# Nanobody mutations against ribosomal protein L20

The target is 50S ribosomal protein L20, a component of the large bacterial ribosomal subunit, from the Microgenomates group. The sequence used may cover just one domain.

Target sequence: MTKHRLVKAASEATLHAGQYAYAGRKLRKRQLRSLWITRLNIALRQAGMTYSTFINRLKVANITINRKILAEMAVNDSNSFKAIIDKVK

The binder is a 115-residue nanobody, numbered sequentially along its chain.

Starting sequence: QVQLVESGGGLVQAGGSLRLSCAASGFTDSIILMAWYRQAPGKEREWVAAILTSTGSPKYADSVKGRFTISRDNAKNTVYLQMNSLKPEDTAVYYCYVFSDNNYWGQGTQVTVSA

In silico complex, binder last:
Amino acid sequence: MTKHRLVKAASEATLHAGQYAYAGRKLRKRQLRSLWITRLNIALRQAGMTYSTFINRLKVANITINRKILAEMAVNDSNSFKAIIDKVK
Amino acid sequence: QVQLVESGGGLVQAGGSLRLSCAASGFTDSIILMAWYRQAPGKEREWVAAILTSTGSPKYADSVKGRFTISRDNAKNTVYLQMNSLKPEDTAVYYCYVFSDNNYWGQGTQVTVSA
């Protein structure tokens, strides 16, 4: 492995660490889904609930909102997210 | 009584465009989210796009990002899906979905994209 390749890979990873992005669409859908789950988990912990419990309760309540959208609500629309939490508690 | 009325489906050539509409009426609770799902023959229903009513923030499935645009007319309580650069794999029944106090589904509108 050449020194040049290591520096480039590290630089690209560092550059995008603070930006949820728009970059990396082709790279890893697994990493994107993990990011959505991480954001959602943080908000759920603040509400006293685990991710797995939340997903199960969504199924019981027949709520079919995509996890990407739920993660967006948790960050940018806390009132709507709280309404969903309250519906499934 | 809650109603969701979809329109705008039809037959179109690959590379063409269609605009779907869904008019929502009869809601007593605030609408939190409006979305589009689709179901192709022999496949499970899949999410396409959604818009949060509080922020107007749109989200898209990877398969349609850059080609489809979801928008909402607050005055009419209507959500739109502008579908550009259509492909045969976009062929499906498209369903309007609304979340408020509960889940609400439209009856669906057929979109057929010929090669």

The site runs from target Ala61 to Lys87, taking in helical surface and a loop from Asn62 to Asn66. All structures and binding outcomes here come from prediction, and none has been measured. Each trial mutates the template, meaning the best design so far. The first template is the starting nanobody, which cannot be placed reliably on the target.

## Trial 1: F99Y/N103Y

The CDR3 pair F99Y/N103Y is predicted to boost binding greatly. The nanobody now settles into a defined position, with its Tyr99 against target Ile63, Ile65 and Ile84 and its Tyr103 against target Asn62 and Ile63. Aromatic rings plausibly suit this isoleucine-rich patch, although Phe99 was already aromatic and neither mutation can be credited alone. This variant becomes the template.

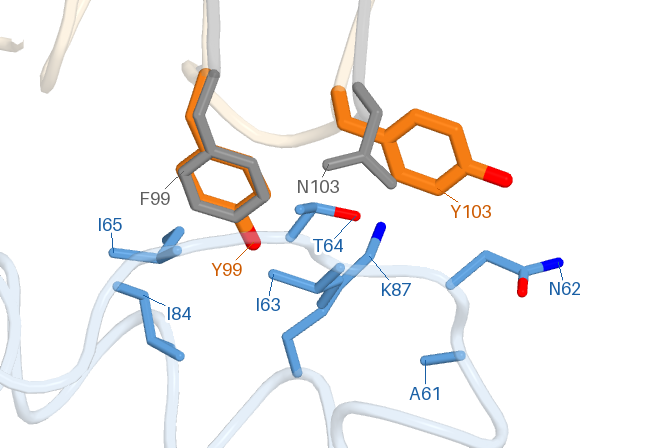
F99Y/N103Y near target Asn62, Ile63, Ile65 and Ile84, with old side chains in gray, new ones in orange and target residues in blue. Dashes in these pictures mark polar contacts in a single prediction; the text counts only contacts that most of the models share.

## Trial 2: K59Q/Y97W

K59Q/Y97W gives a far poorer predicted binder, with no reliable placement. In the template, CDR2 Lys59 lies against target Ile69 and forms a salt bridge with Glu72, while CDR3 Tyr97 rests on target Thr64 and hydrogen-bonds to its backbone. Glutamine lacks the charge and tryptophan the hydroxyl, so either loss could be responsible. Both mutations are dropped.

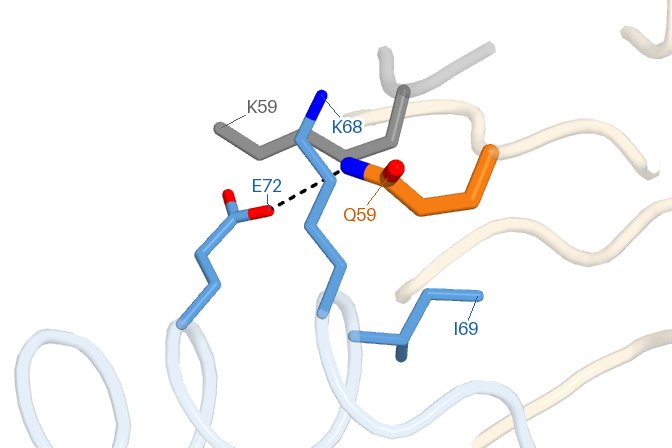
K59Q beside target Lys68, Ile69 and Glu72.

## Trial 3: I32S/T55F

I32S/T55F is computed to be strongly unfavorable, and the binding mode becomes uncertain. Serine shortens CDR1 Ile32, which leans on target Ser80. Phenylalanine replaces CDR2 Thr55 with a bulky ring that cannot repeat its hydrogen bond to target Glu72. Their effects cannot be separated, and the template stands.

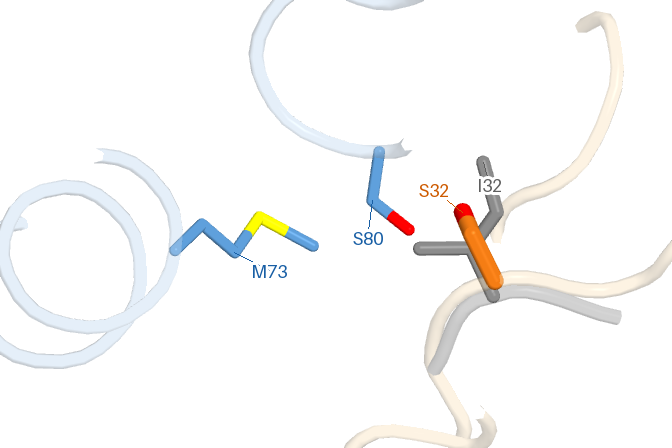
I32S near target Met73 and Ser80.

## Trial 4: I32K/K59W

Combining I32K with K59W is predicted to be very harmful. No dependable complex emerges. The binder's isoleucine beside target Ser80 becomes a flexible, charged residue, and the lysine paired with target Glu72 becomes a large, neutral one. The lost salt bridge is a plausible cause shared with trial 2, and neither mutation is kept.

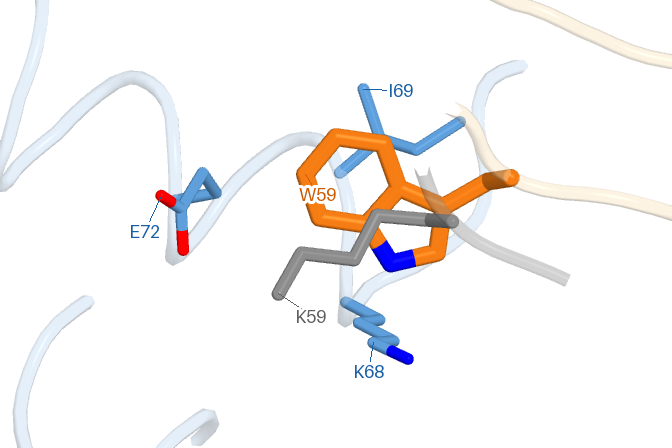
K59W with target Lys68, Ile69 and Glu72.

## Trial 5: Y97K/Y99T

Y97K/Y99T is predicted to diminish binding sharply, leaving the nanobody's position unresolved. In the template these CDR3 tyrosines cover target Thr64 and the nonpolar group of Ile63, Ile65 and Ile84. Threonine probably falls short of that surface, and lysine offers no flat ring to lay against the loop. Both tyrosines stay.

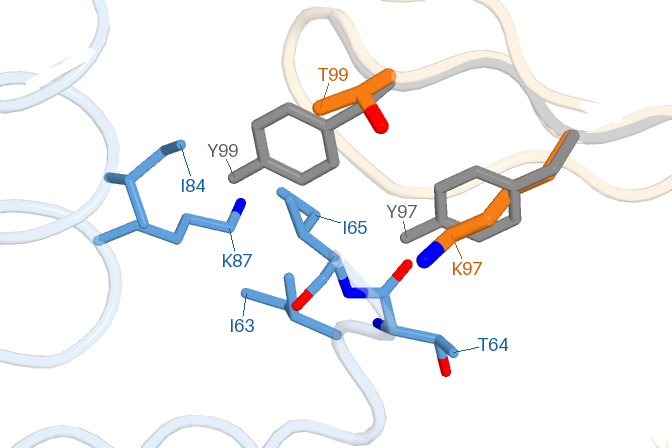
Y97K/Y99T laid onto the template's pose, near target Ile63, Thr64, Ile65 and Ile84.

## Trial 6: I32K/S57T

With I32K/S57T, the nanobody is a much poorer predicted binder and has no settled orientation. CDR2 Ser57 hydrogen-bonds to target Glu72 in the template, and threonine keeps a hydroxyl while adding a methyl group. That modest change leaves suspicion on replacing binder Ile32 next to target Ser80, though crowding at position 57 is also possible. The template is unchanged.

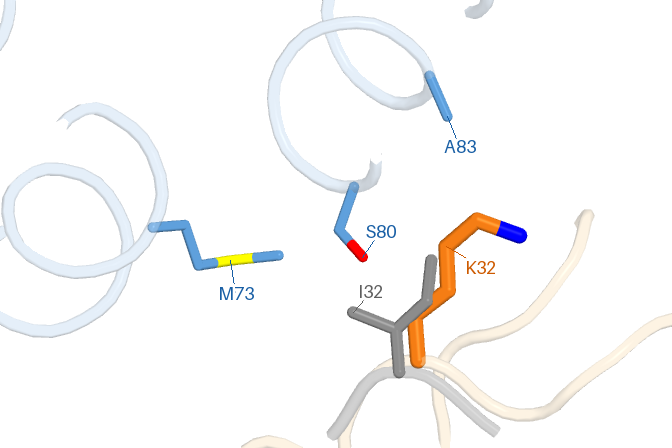
I32K near target Met73, Ser80 and Ala83.

## Trial 7: L33I/T55Y

L33I/T55Y is computed to be highly unfavorable, and the complex is no longer well defined. CDR1 Leu33 touches target Ile65, and isoleucine, branching nearer the backbone, may fit there differently. Tyrosine would hold its hydroxyl much farther out than the one binder Thr55 offers target Glu72. As in trial 3, a ring at 55 may be too large. The pair is discarded.

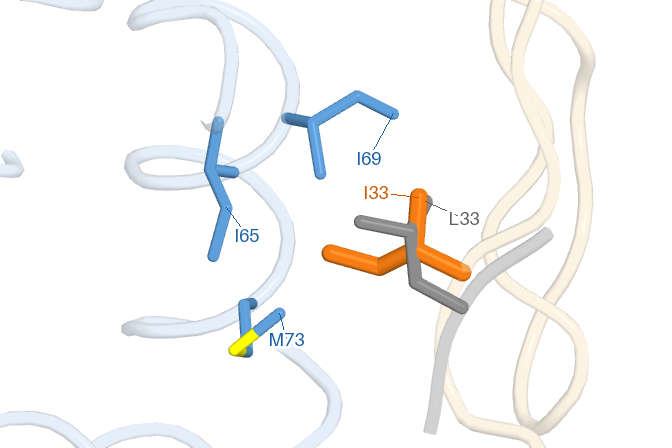
L33I beside target Ile65, Ile69 and Met73.

## Trial 8: D101K/Y103F

The CDR3 mutations D101K/Y103F are predicted to be harmful. Binder Lys101 retains the backbone hydrogen bond to target Lys87 but brings a like charge near it. Binder Phe103 leaves target Asn62, keeps Ile63 and reaches Ile65, Ile84 and Lys87, while binder Tyr99 shifts from target Ile63 and Ile65 to Met73.

Elsewhere, binder Asn102 gains a hydrogen bond to target Lys87, and binder Thr55 lies against target Glu72 as Lys59 loses its packing there. The new contacts apparently do not repay the rearrangement, and the template is retained.

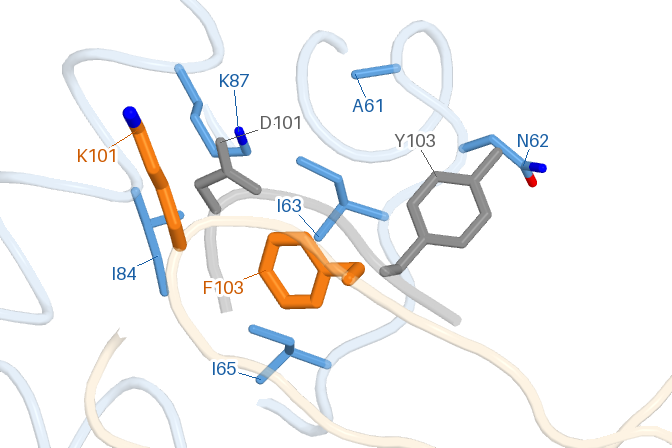
D101K/Y103F with target Asn62, Ile63, Ile65, Ile84 and Lys87.

## Trial 9: L52K/S57P/D101N

L52K/S57P/D101N yields a far poorer predicted binder that cannot be positioned with confidence. Lysine puts a charge where CDR2 Leu52 meets target Glu72 and Met73, and proline removes binder Ser57's hydroxyl while constraining the loop. Binder Asp101 bonds to target Lys87 through its backbone, which asparagine could also do, so the CDR2 changes seem the likelier cause. None is adopted.

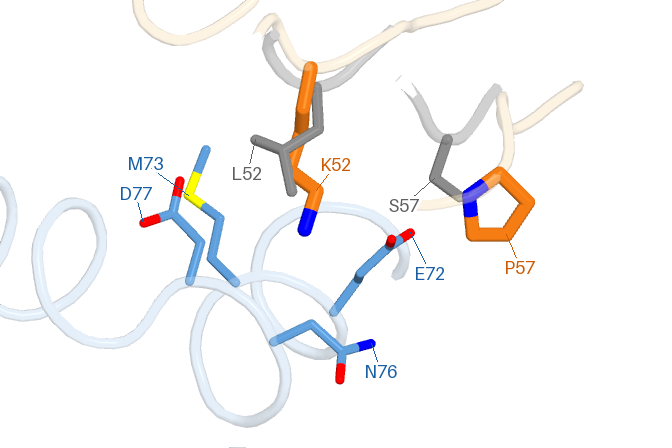
L52K/S57P laid onto the template's pose, near target Glu72, Met73, Asn76 and Asp77.

## Trial 10: L52Y/S57R

A large drop in predicted binding follows L52Y/S57R, and the placement becomes unreliable. Both mutations enlarge CDR2 residues that face the target, Leu52 at Glu72 and Met73 and Ser57 at Glu72. Arginine could in principle pair with that glutamate, but there may be too little room for these side chains. The template stays.

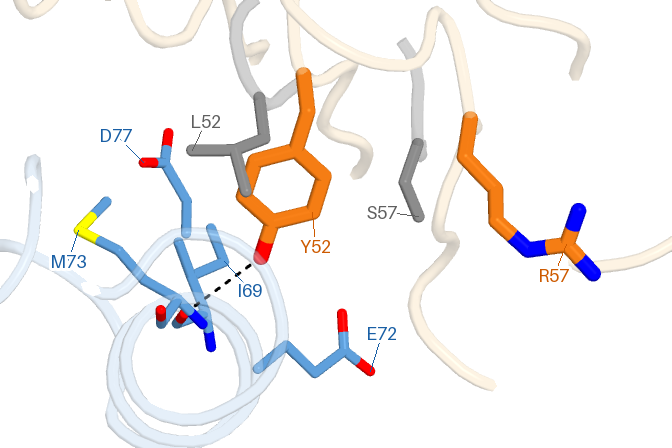
L52Y/S57R facing target Ile69, Glu72, Met73 and Asp77.

## Trial 11: S57G/K59R/Y97Q

S57G/K59R/Y97Q is predicted to be severely harmful, with no clear binding mode. Glycine removes the binder hydroxyl that bonds to target Glu72, and glutamine removes the ring resting on target Thr64. Arginine preserves the charge of binder Lys59, but the accompanying changes hide whether it could serve as well. All are rejected.

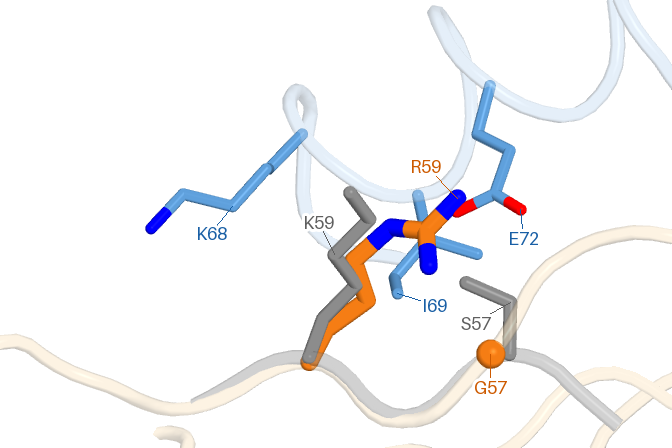
S57G/K59R laid onto the template's pose, beside target Lys68, Ile69 and Glu72.

## Trial 12: L52A/Y103L

L52A/Y103L is computed to be very unfavorable and leaves the interface undefined. Alanine trims the binder side chain that touches target Glu72 and Met73, and leucine replaces the ring beside target Asn62 and Ile63. Both are nonpolar, which suggests that size and shape matter at one position or both. Neither is carried forward.

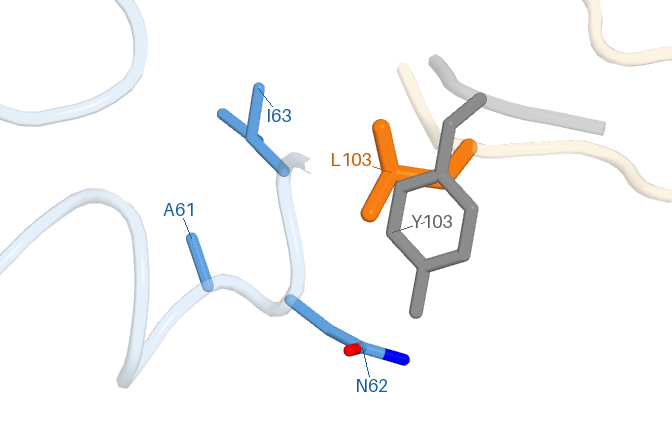
Y103L near target Ala61, Asn62 and Ile63.

## Trial 13: S30R/L52I/T55I

S30R/L52I/T55I is predicted to be helpful. CDR1 Arg30 hydrogen-bonds to target Ser80, where the serine it replaces had no stable contact. Binder Ile52 keeps target Glu72 and Met73 and adds Ile69. Binder Ile55 gives up the hydrogen bond to target Glu72 and instead lies along Glu72, Asn76 and Asp77.

That bond is therefore dispensable in this combination, which makes ring size a likelier problem at 55 in trials 3 and 7. Broader contact may explain the gain, but no mutation is isolated. This variant is the new template.

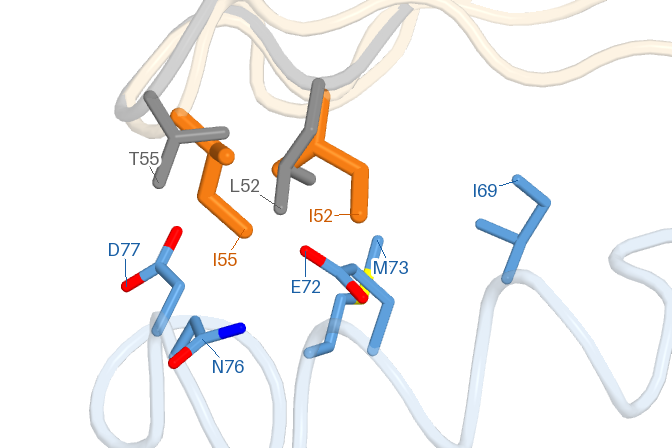
L52I/T55I against target Ile69, Glu72, Met73, Asn76 and Asp77.

## Trial 14: D29S/T53V/S54G

D29S/T53V/S54G makes a better predicted binder. Binder positions 29 and 53 have no persistent target contact before or after. CDR2 Gly54 loses the serine's hydrogen bond to target Asp77 and only grazes that residue. Meanwhile binder Ile52 gains contact with target Asp77, and binder Lys59 loses contact with target Ile69. These contacts do not clearly explain the gain, though glycine may let the loop settle differently. The mutations all enter the template.

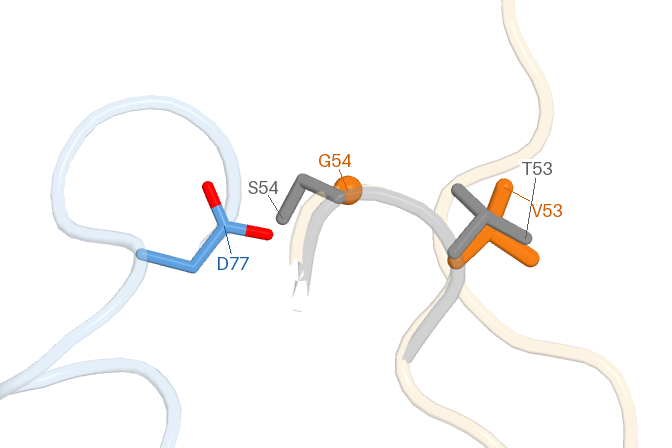
T53V/S54G near target Asp77.

## Trial 15: G54K/Y103Q

G54K/Y103Q is predicted to diminish binding. Binder Lys54 rests against target Asp77 without forming a salt bridge. Binder Gln103 keeps target Ile63 and hydrogen-bonds to the backbone at Asn62 and Thr64, while binder Tyr97 loses its own bond to Thr64 and gains contact with Ile65. Binder Lys59 regains target Ile69. Glutamine may be competing with Tyr97 for the loop, or glycine's flexibility may be missed. The template is kept.

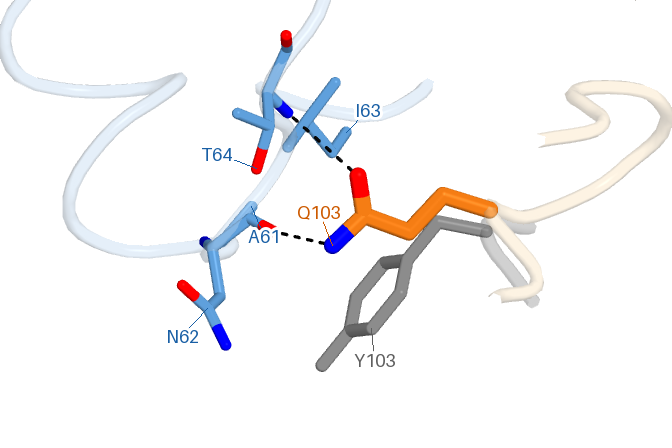
Y103Q beside target Ala61, Asn62, Ile63 and Thr64.

## Trial 16: S57N/Y103K

S57N/Y103K is computed to be strongly unfavorable. Binder Asn57 hydrogen-bonds to target Glu72, which Ser57 only brushes in the current template. Binder Lys103 keeps target Asn62 but loses Ile63. The missing ring and nonpolar contact may outweigh the new bond, although asparagine could carry its own cost. Neither mutation is retained.

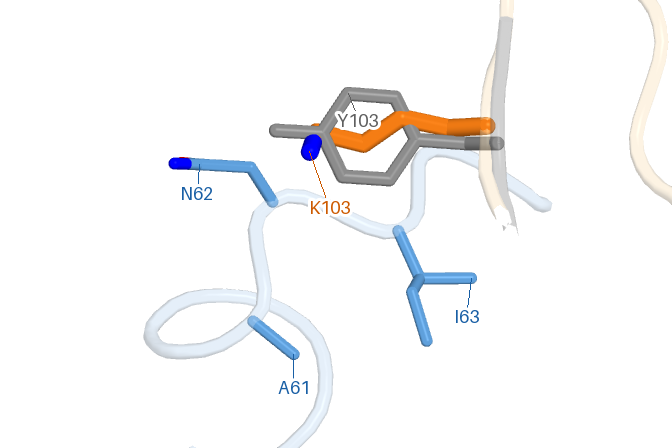
Y103K near target Ala61, Asn62 and Ile63.

## The final design

The best design is the variant from trial 14, which carries D29S/S30R/L52I/T53V/S54G/T55I/F99Y/N103Y. It is a far better predicted binder than the start, and its interface is modelled with confidence.

Final sequence: QVQLVESGGGLVQAGGSLRLSCAASGFTSRIILMAWYRQAPGKEREWVAAIIVGIGSPKYADSVKGRFTISRDNAKNTVYLQMNSLKPEDTAVYYCYVYSDNYYWGQGTQVTVSA

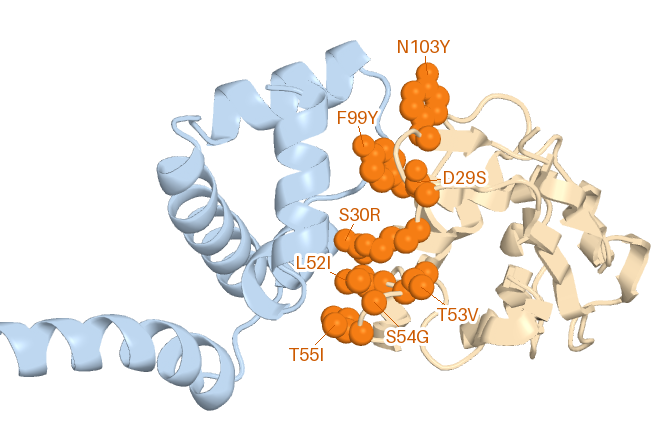
The whole final complex, with the target in pale blue, the binder in pale orange and side chains that differ from the start as orange spheres.

## What the predictions favor for this target

The predictions favor tyrosines over the target's loop and neighboring isoleucines. Binder Tyr99 covers target Ile63, Ile65 and Ile84, and binder Tyr103 covers Asn62 and Ile63. Binder Tyr97 and framework Tyr37 hydrogen-bond to the backbone of target Thr64, which framework Trp105 also touches. The backbone of binder Asp101 holds target Lys87.

Along the helix bearing target Ile69, Glu72 and Met73, they favor medium-sized aliphatic side chains at binder positions 32, 33, 52 and 55, supported by Trp47 and Ala50. Polar contacts complete the interface, with binder Lys59 paired to target Glu72, binder Arg30 bonded to target Ser80 and the binder Tyr60 backbone bonded to target Lys68. The favored CDR2 also has small residues at 54 and 57.

Changes to avoid are rings at binder positions 52 and 55, lysine or alanine at 52, polar replacements for Ile32, and loss of Lys59 or the CDR3 tyrosines. Each appears only in poorer predicted binders, but always alongside other mutations, so the individual effects remain inferences. An added hydrogen bond does not by itself signal better predicted binding, as trials 15 and 16 show.